The target was a fungal PITH domain-containing protein.

Target sequence: MSHHHHHHNHIHDDHDDHHDHHEHHEHDHSSDITPALQSNLYQQIDFDHIITFNEAESESGAAIVRKTWAQRLDDKPELESDVDEQLLMYIPFTGQTKLHSLLLYSPPIPSAPRTLKLFRNRHDLDFSTAADLTPTQTLSVPQTLTGPDSDVLEIPLNRAQFNNTTSITLFFEDNWSQGEEEVTRVSYVGFKGQHMALNREPVTFLYEAAANPRDHVAIQGVQGVGRTIGPGK

Starting minibinder sequence: PPPPELTEEERAQTRELAQLIKFYYYRFKKRIAEEEYEEEEESSSSSSSSRRLLSMLKRLYRAARKGRNPEQVSPYFQQLLRAIRSQ

A model of the two together, with the target as the first chain:
Amino acid sequence: MSHHHHHHNHIHDDHDDHHDHHEHHEHDHSSDITPALQSNLYQQIDFDHIITFNEAESESGAAIVRKTWAQRLDDKPELESDVDEQLLMYIPFTGQTKLHSLLLYSPPIPSAPRTLKLFRNRHDLDFSTAADLTPTQTLSVPQTLTGPDSDVLEIPLNRAQFNNTTSITLFFEDNWSQGEEEVTRVSYVGFKGQHMALNREPVTFLYEAAANPRDHVAIQGVQGVGRTIGPGK
Amino acid sequence: PPPPELTEEERAQTRELAQLIKFYYYRFKKRIAEEEYEEEEESSSSSSSSRRLLSMLKRLYRAARKGRNPEQVSPYFQQLLRAIRSQ
């Protein structure tokens, strides 16, 4: 449509999305965002609807996802599994994303996760189906090195399989103790990639996301009274 | 006398039982959390009893996962279920 300068194809649409991202980050005050955070999808996570199965402490799964980049190595909050080493964590995004990598941190202890199965765009999994279904991708999480230089692990994802993602479910299947420890501990979960929202005006998303979701979530998050379920059994 | 080794059928039964115990553990934990939210300030021995039963289910689940004798696990599970239903 516009300037067909130099190509024999019609894939201009893919490249147009990138222009909005760069232009909006040229604010004078946007310099507070480090280059390491430019592709971070933190502001695209729907924190209020994160669901974690087998968490020992209520809302601890959501709590570790709510950690900012600055808080990524804080030892609290921490997600611990409850009855066994398995955790199943559903993380929805506020829109469509292209996932490039998973950000993951746990201290280098036997309780650290080992096998991690990822499921794109599934909201209906339980431990039985997560064990039986073919995952979108399976990761072997290396133990982090001990020492003062330990940091968040960035694990690349198969981009072709995550280029249209509205939610991701993380199935932490086992830990490095391989049956010796009944607890899995996860300290930070995050994602890098691209947001696919288009006609948005630039806003201070960092400020809005940090202020709003946590102030109003607690009442809804505990409601489990699900009395509106049709089968009143 | 040394305990008899479990057959593969007995191990499969124990694994199925463990999954059933895990299922009821989460339903009961959710029920307790809902009751505590609605009560707020009223302390109750019933809340303390419910948390003890929850802890017993957790320990039973872990025993079942480790392949303890299903003849010992199954009756205790039924006893715990009856106690939970009477709460």

All structures and outcomes here were computed predictions, and none came from an experiment.

The first trial made p.Tyr37Trp and p.Arg65His in the binder, and the pair underperformed the starting design in silico. Arg65, on helix 2, had rested against target Asp84 and formed a salt bridge with target Glu85, while Tyr37 on helix 1 had no stable contact. The variant could not be placed reliably on the target. Histidine is shorter than arginine and mostly neutral, so a lost charge pair was a plausible cause, though neither mutation was tested alone. The starting design remained the baseline.

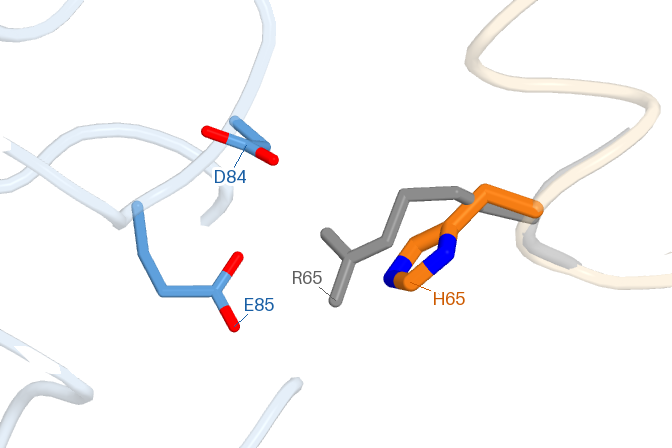
Binder p.Arg65His with target Asp84 and Glu85, showing the old side chain in gray, the new one in orange and target residues in blue. Throughout, dashed lines are the polar contacts of just the one model drawn; the description keeps to bonds found in a majority of the models.

Trial 2 combined p.Tyr26Leu and p.Glu34Arg, both on helix 1, and was computed to be strongly favorable. Tyr26 had only grazed target Phe53 and Asn54, whereas leucine packed against target Asn54 and Phe127. The binder also shifted, and its Lys22 gained a hydrogen bond to target Gln86. The smaller, nonpolar leucine may have fitted better beside the phenylalanine ring. Position 34 had no lasting contact before or after, but its charge reversal could have suited this acidic site from a distance. Both mutations were carried forward as the new baseline.

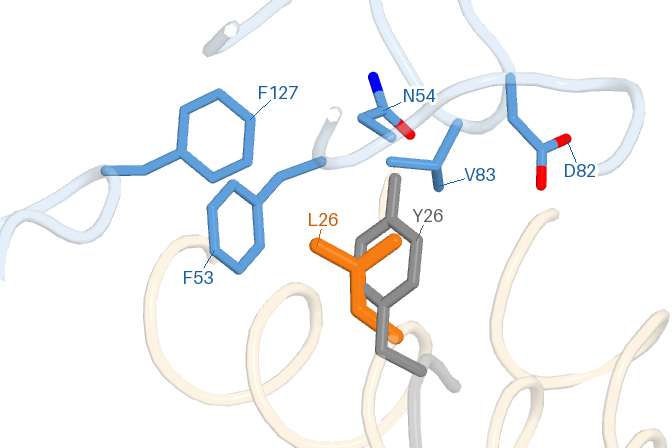
Binder p.Tyr26Leu with target Phe53, Asn54 and Phe127.

In trial 3, p.Tyr25Lys, p.Leu26Asn and p.Tyr61Leu underperformed the baseline by a wide margin in silico. Both binder tyrosines had packed against target Val83, with Tyr25 hydrogen bonding to target Asp82 and Tyr61 to target Asp84. No dependable binding mode emerged. Neither lysine nor leucine offers tyrosine's combination of a flat ring and a hydroxyl, and asparagine made position 26 polar, so any of the changes could have contributed.

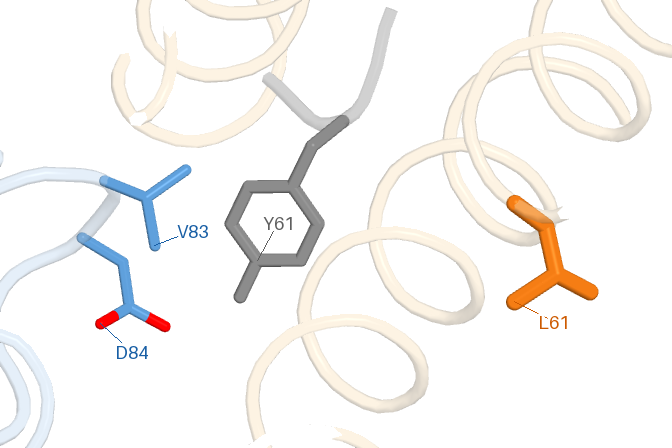
Binder p.Tyr61Leu with target Val83 and Asp84.

Trial 4 paired p.Tyr25Arg with p.Arg65Glu and was computed to be highly unfavorable. It removed the binder ring lying against target Asp82 and Val83, and put a negative charge where Arg65 had paired with target Glu85. Repulsion between the glutamates was a reasonable inference, but the predicted complex was too uncertain to show it.

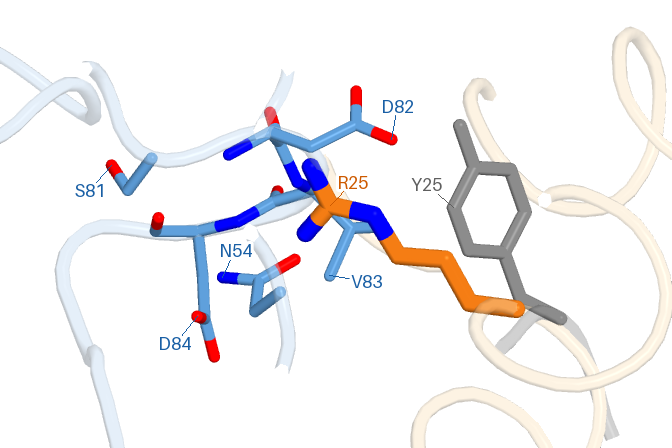
Binder p.Tyr25Arg with target Asp82, Val83 and Asp84.

Next came p.Leu26His and p.Lys29Met in trial 5, which greatly underperformed in silico. Binder Lys29 had formed a salt bridge with target Asp82 and hydrogen bonded to the backbone of target Glu55 and Ala56. Methionine has a similar length but lacks the ammonium group needed for either job. Histidine also brought a polar ring to where leucine had met target Phe127. Either change might explain why the binder no longer found a clear position.

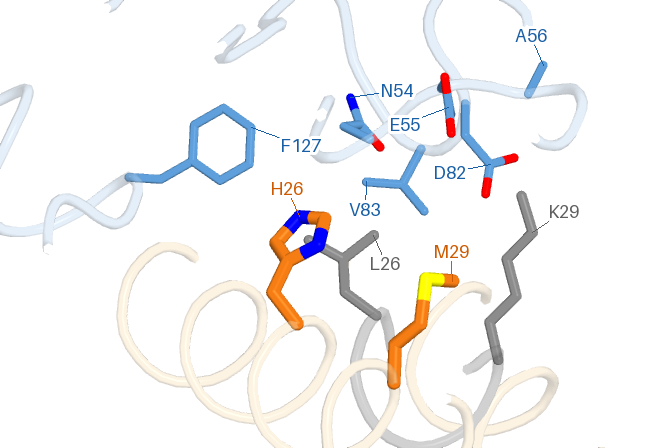
Binder p.Leu26His and p.Lys29Met with target Asn54, Glu55, Ala56, Asp82 and Phe127.

For trial 6, the mutations were p.Lys22Glu, p.Lys58Arg and p.Tyr61Asp, and the computed effect was very unfavorable. Binder Lys22 and Tyr61 had both engaged target Asp84, through a salt bridge and a hydrogen bond respectively, so acids at these positions would probably repel it. The change at binder position 58 preserved the positive charge that had paired with target Asp82. With no trustworthy complex to inspect, it remained unclear whether arginine fitted there.

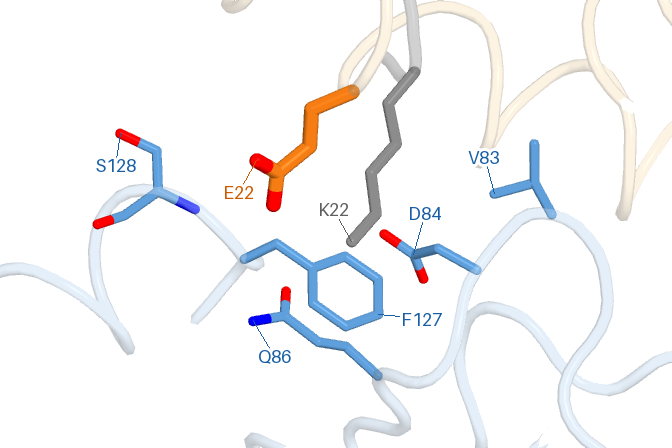
Binder p.Lys22Glu with target Val83, Asp84, Gln86 and Phe127.

Trial 7 introduced p.Tyr25Glu, p.Lys29Leu and p.Lys66Leu, and heavily underperformed the baseline in silico. Target Asp82 had been held by binder Tyr25 and Lys29, and the variant offered it a like charge and a hydrocarbon instead. The binder's placement became uncertain. Its Lys66 only brushed target Glu182 in the baseline, which suggested that the changes around the aspartate mattered more.

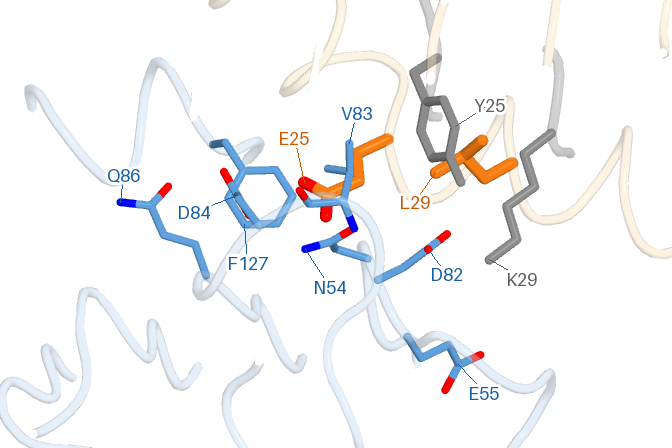
Binder p.Lys29Leu and p.Tyr25Glu with target Glu55, Asp82 and Val83.

Together, p.Lys22Met and p.Leu26Lys in trial 8 were computed to be strongly unfavorable. Binder Lys22 had used its whole side chain, packing against target Val83 and Phe127 while its charged tip reached target Asp84 and Gln86. Methionine could imitate only the packing. The new lysine at binder position 26 preserved the net charge, yet no convincing complex formed in the model, hinting that the location of the charge mattered.

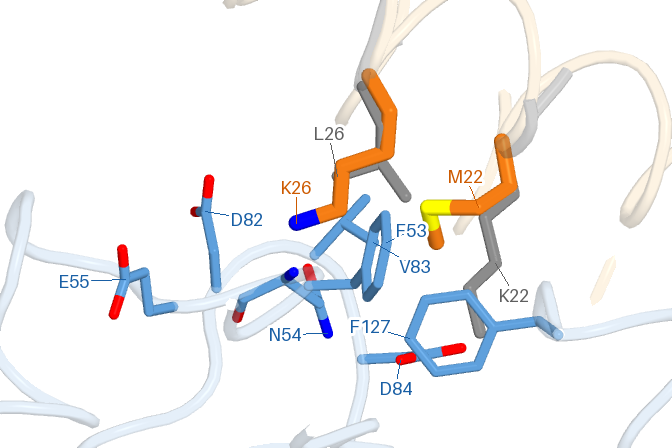
Binder p.Lys22Met and p.Leu26Lys with target Asn54, Val83, Asp84 and Phe127.

Trial 9 tested p.Tyr25Phe, p.Leu26His and p.Tyr61His, which underperformed by a large margin in silico. Phenylalanine kept the ring at binder position 25 but lacked the hydroxyl for bonding to target Asp82. Histidine at 61 had less reach toward target Asp84, and histidine at 26 replaced the nonpolar packing of leucine. The docking was unreliable, so rings alone appeared insufficient across these positions, although the cost of each change was unknown.

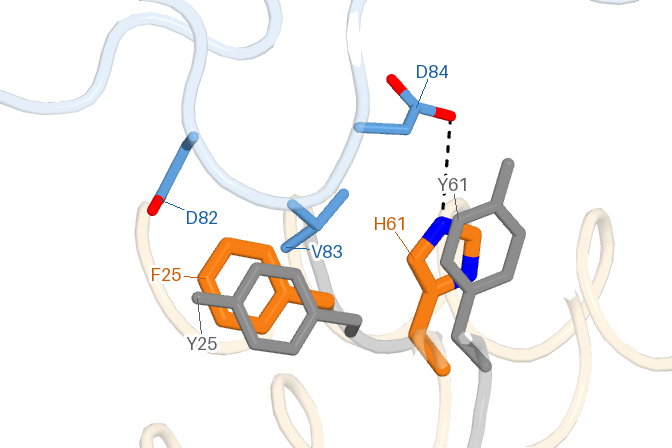
Binder p.Tyr61His and p.Tyr25Phe with target Asp82, Val83 and Asp84.

With p.Lys22Pro, p.Lys29His and p.Arg65Lys, trial 10 was computed to be far less favorable than the baseline. The original binder residues had formed salt bridges with target Asp84, Asp82 and Glu85, respectively, and only position 65 kept a full positive charge. Proline, which has no backbone amide hydrogen, may also have distorted helix 1. The prediction gave no well-defined arrangement in which to check this.

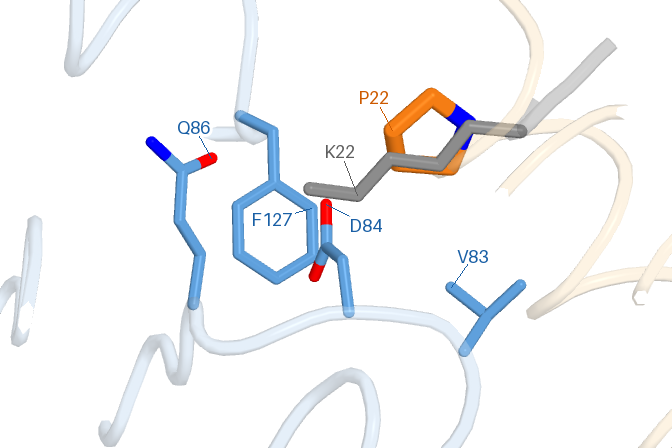
Binder p.Lys22Pro with target Val83, Asp84, Gln86 and Phe127.

Trial 11 brought p.Lys22Arg, p.Tyr25Ile and p.Arg65Phe, and severely underperformed in silico. Isoleucine could not supply the hydrogen bond to target Asp82, nor phenylalanine the salt bridge to target Glu85. Arginine kept the charge at binder position 22, though its broader tip might have fitted differently near target Asp84 and Gln86. The variant lacked a credible bound position, and these effects could not be separated.

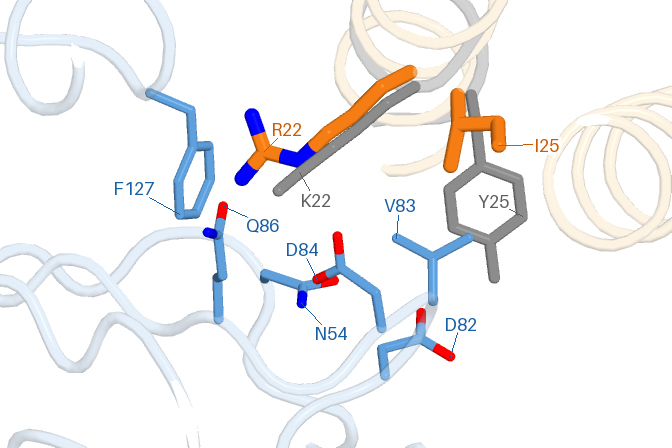
Binder p.Lys22Arg and p.Tyr25Ile with target Asp82, Val83, Asp84 and Gln86.

In trial 12, p.Lys22Tyr, p.Tyr25Met and p.Leu26Asp were computed to be highly unfavorable. All lay on the face of helix 1 that met the target. They removed a positive partner of target Asp84, took a hydroxyl away from target Asp82, and put an acid where leucine had touched target Asn54 and Phe127. A poorer match in both charge and packing probably explained why the binding mode was left unresolved.

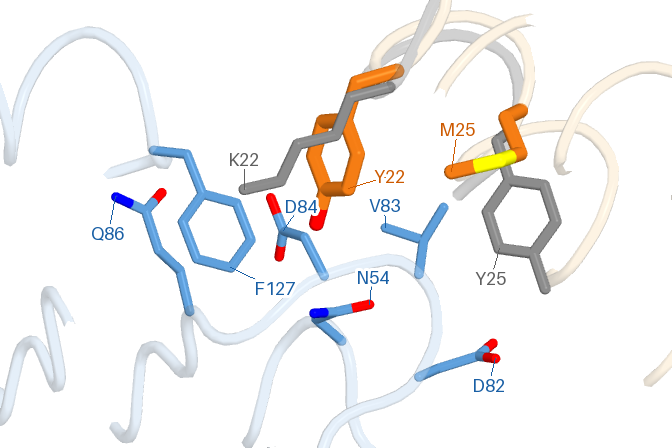
Binder p.Lys22Tyr and p.Tyr25Met with target Asp82, Val83, Asp84 and Phe127.

The pair in trial 13, p.Lys22Ser and p.Lys29Tyr, greatly underperformed the baseline in silico. These binder lysines had tied helix 1 to target Asp84 and Asp82. Serine was likely too short to reproduce the packing against target Val83 and Phe127, and neither replacement could form a salt bridge. Again, the binder could not be located with confidence.

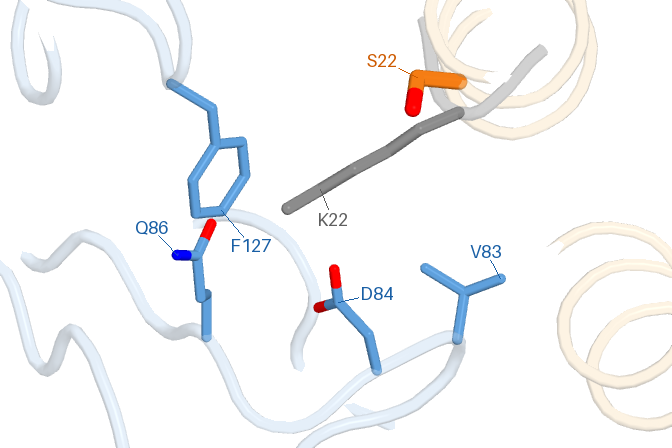
Binder p.Lys22Ser with target Val83, Asp84, Gln86 and Phe127.

Trial 14 changed helix 2 with p.Arg62Glu and p.Arg65Phe, and the computed result was strongly unfavorable. Binder Arg62 had hydrogen bonded to the backbone of target Asp82 and Val83, and had lain against target Glu182 in a salt bridge. In the variant the binder moved, its Glu62 held no stable contact, and its Phe65 merely skimmed target Glu85, the former charge partner of Arg65. This suggested that the target's glutamates and exposed backbone were better served by positive hydrogen bond donors.

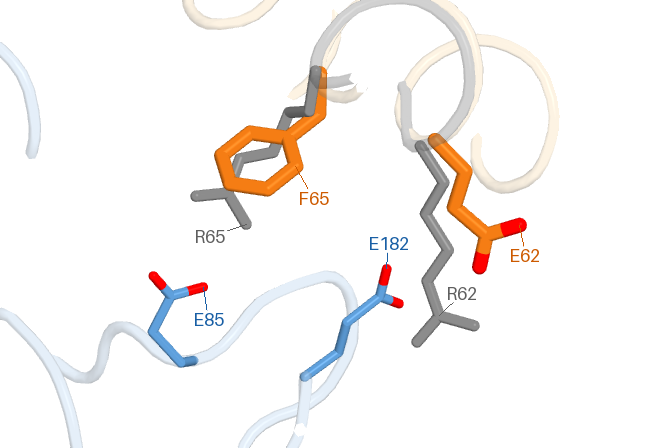
Binder p.Arg62Glu and p.Arg65Phe with target Glu85 and Glu182.

Trial 15, still built on the design from trial 2, added p.Ala18Leu, p.Lys30Asp and p.Ser48Ala, and outperformed that baseline in silico. Binder positions 18 and 30 on helix 1 and 48 on helix 2 made no persistent target contact before or after, so their contacts did not explain the gain. Alanine favors helices more than serine does, but a steadier fold was only a guess. All three mutations entered the baseline.

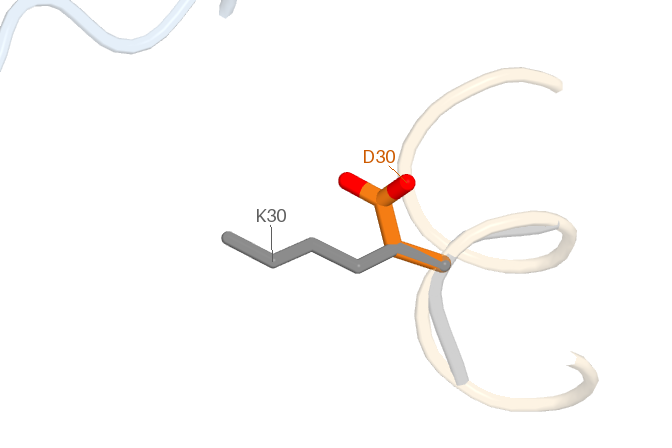
Binder p.Lys30Asp, with no target residue near enough to be drawn.

In trial 16, p.Tyr37Ala and p.Lys66Arg performed about the same as the baseline in silico. Binder position 37 had no regular contact with either side chain. The binder shifted, and its Arg66 did not keep the faint touch that lysine had made on target Glu182. Both positions seemed peripheral, and the mutations were not kept.

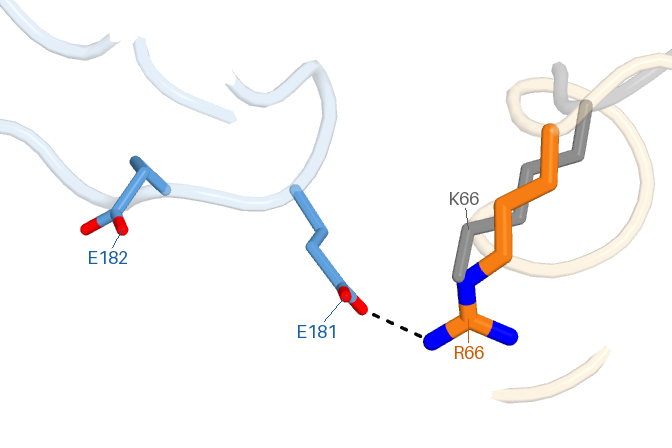
Binder p.Lys66Arg with target Glu181 and Glu182.

The best design was therefore the one from trial 15, carrying p.Ala18Leu, p.Tyr26Leu, p.Lys30Asp, p.Glu34Arg and p.Ser48Ala. It far outperformed the starting design in silico, and its interface was predicted with confidence.

Final sequence: PPPPELTEEERAQTRELLQLIKFYYLRFKDRIAREEYEEEEESSSSSASSRRLLSMLKRLYRAARKGRNPEQVSPYFQQLLRAIRSQ

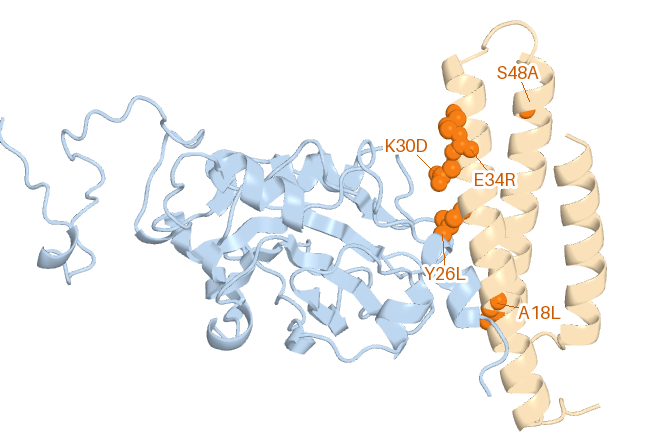
The whole final complex, with the target in pale blue, the binder in pale orange and side chains that differ from the start as orange spheres.

Overall, the predictions favored a binder that surrounded the target's acidic loop, Asp82 to Glu85, with positive charges and hydrogen bond donors while covering its Val83. On binder helix 1, that meant lysine at 22 for target Asp84, Gln86 and Phe127, and lysine at 29 for target Asp82 and the backbone of Glu55 and Ala56. On helix 2, it meant lysine at 58 for target Asp82, arginine at 62 for the loop backbone and target Glu182, and arginine at 65, which in the final model bridged target Glu85 and Glu182. Binder tyrosines at 25 and 61 supplied rings against target Val83 and hydroxyls for the flanking aspartates. A medium-sized nonpolar residue appeared to suit binder position 26, where leucine ended up against target Asn54.

The predictions disfavored combinations that put acids on this binder face, neutralized its central lysines and arginines, or replaced Tyr25 or Tyr61. Since mutations always came in groups, each single-position preference remained an inference. The favorable sets left the charged and hydrogen-bonding core intact and changed only its rim or residues outside the interface.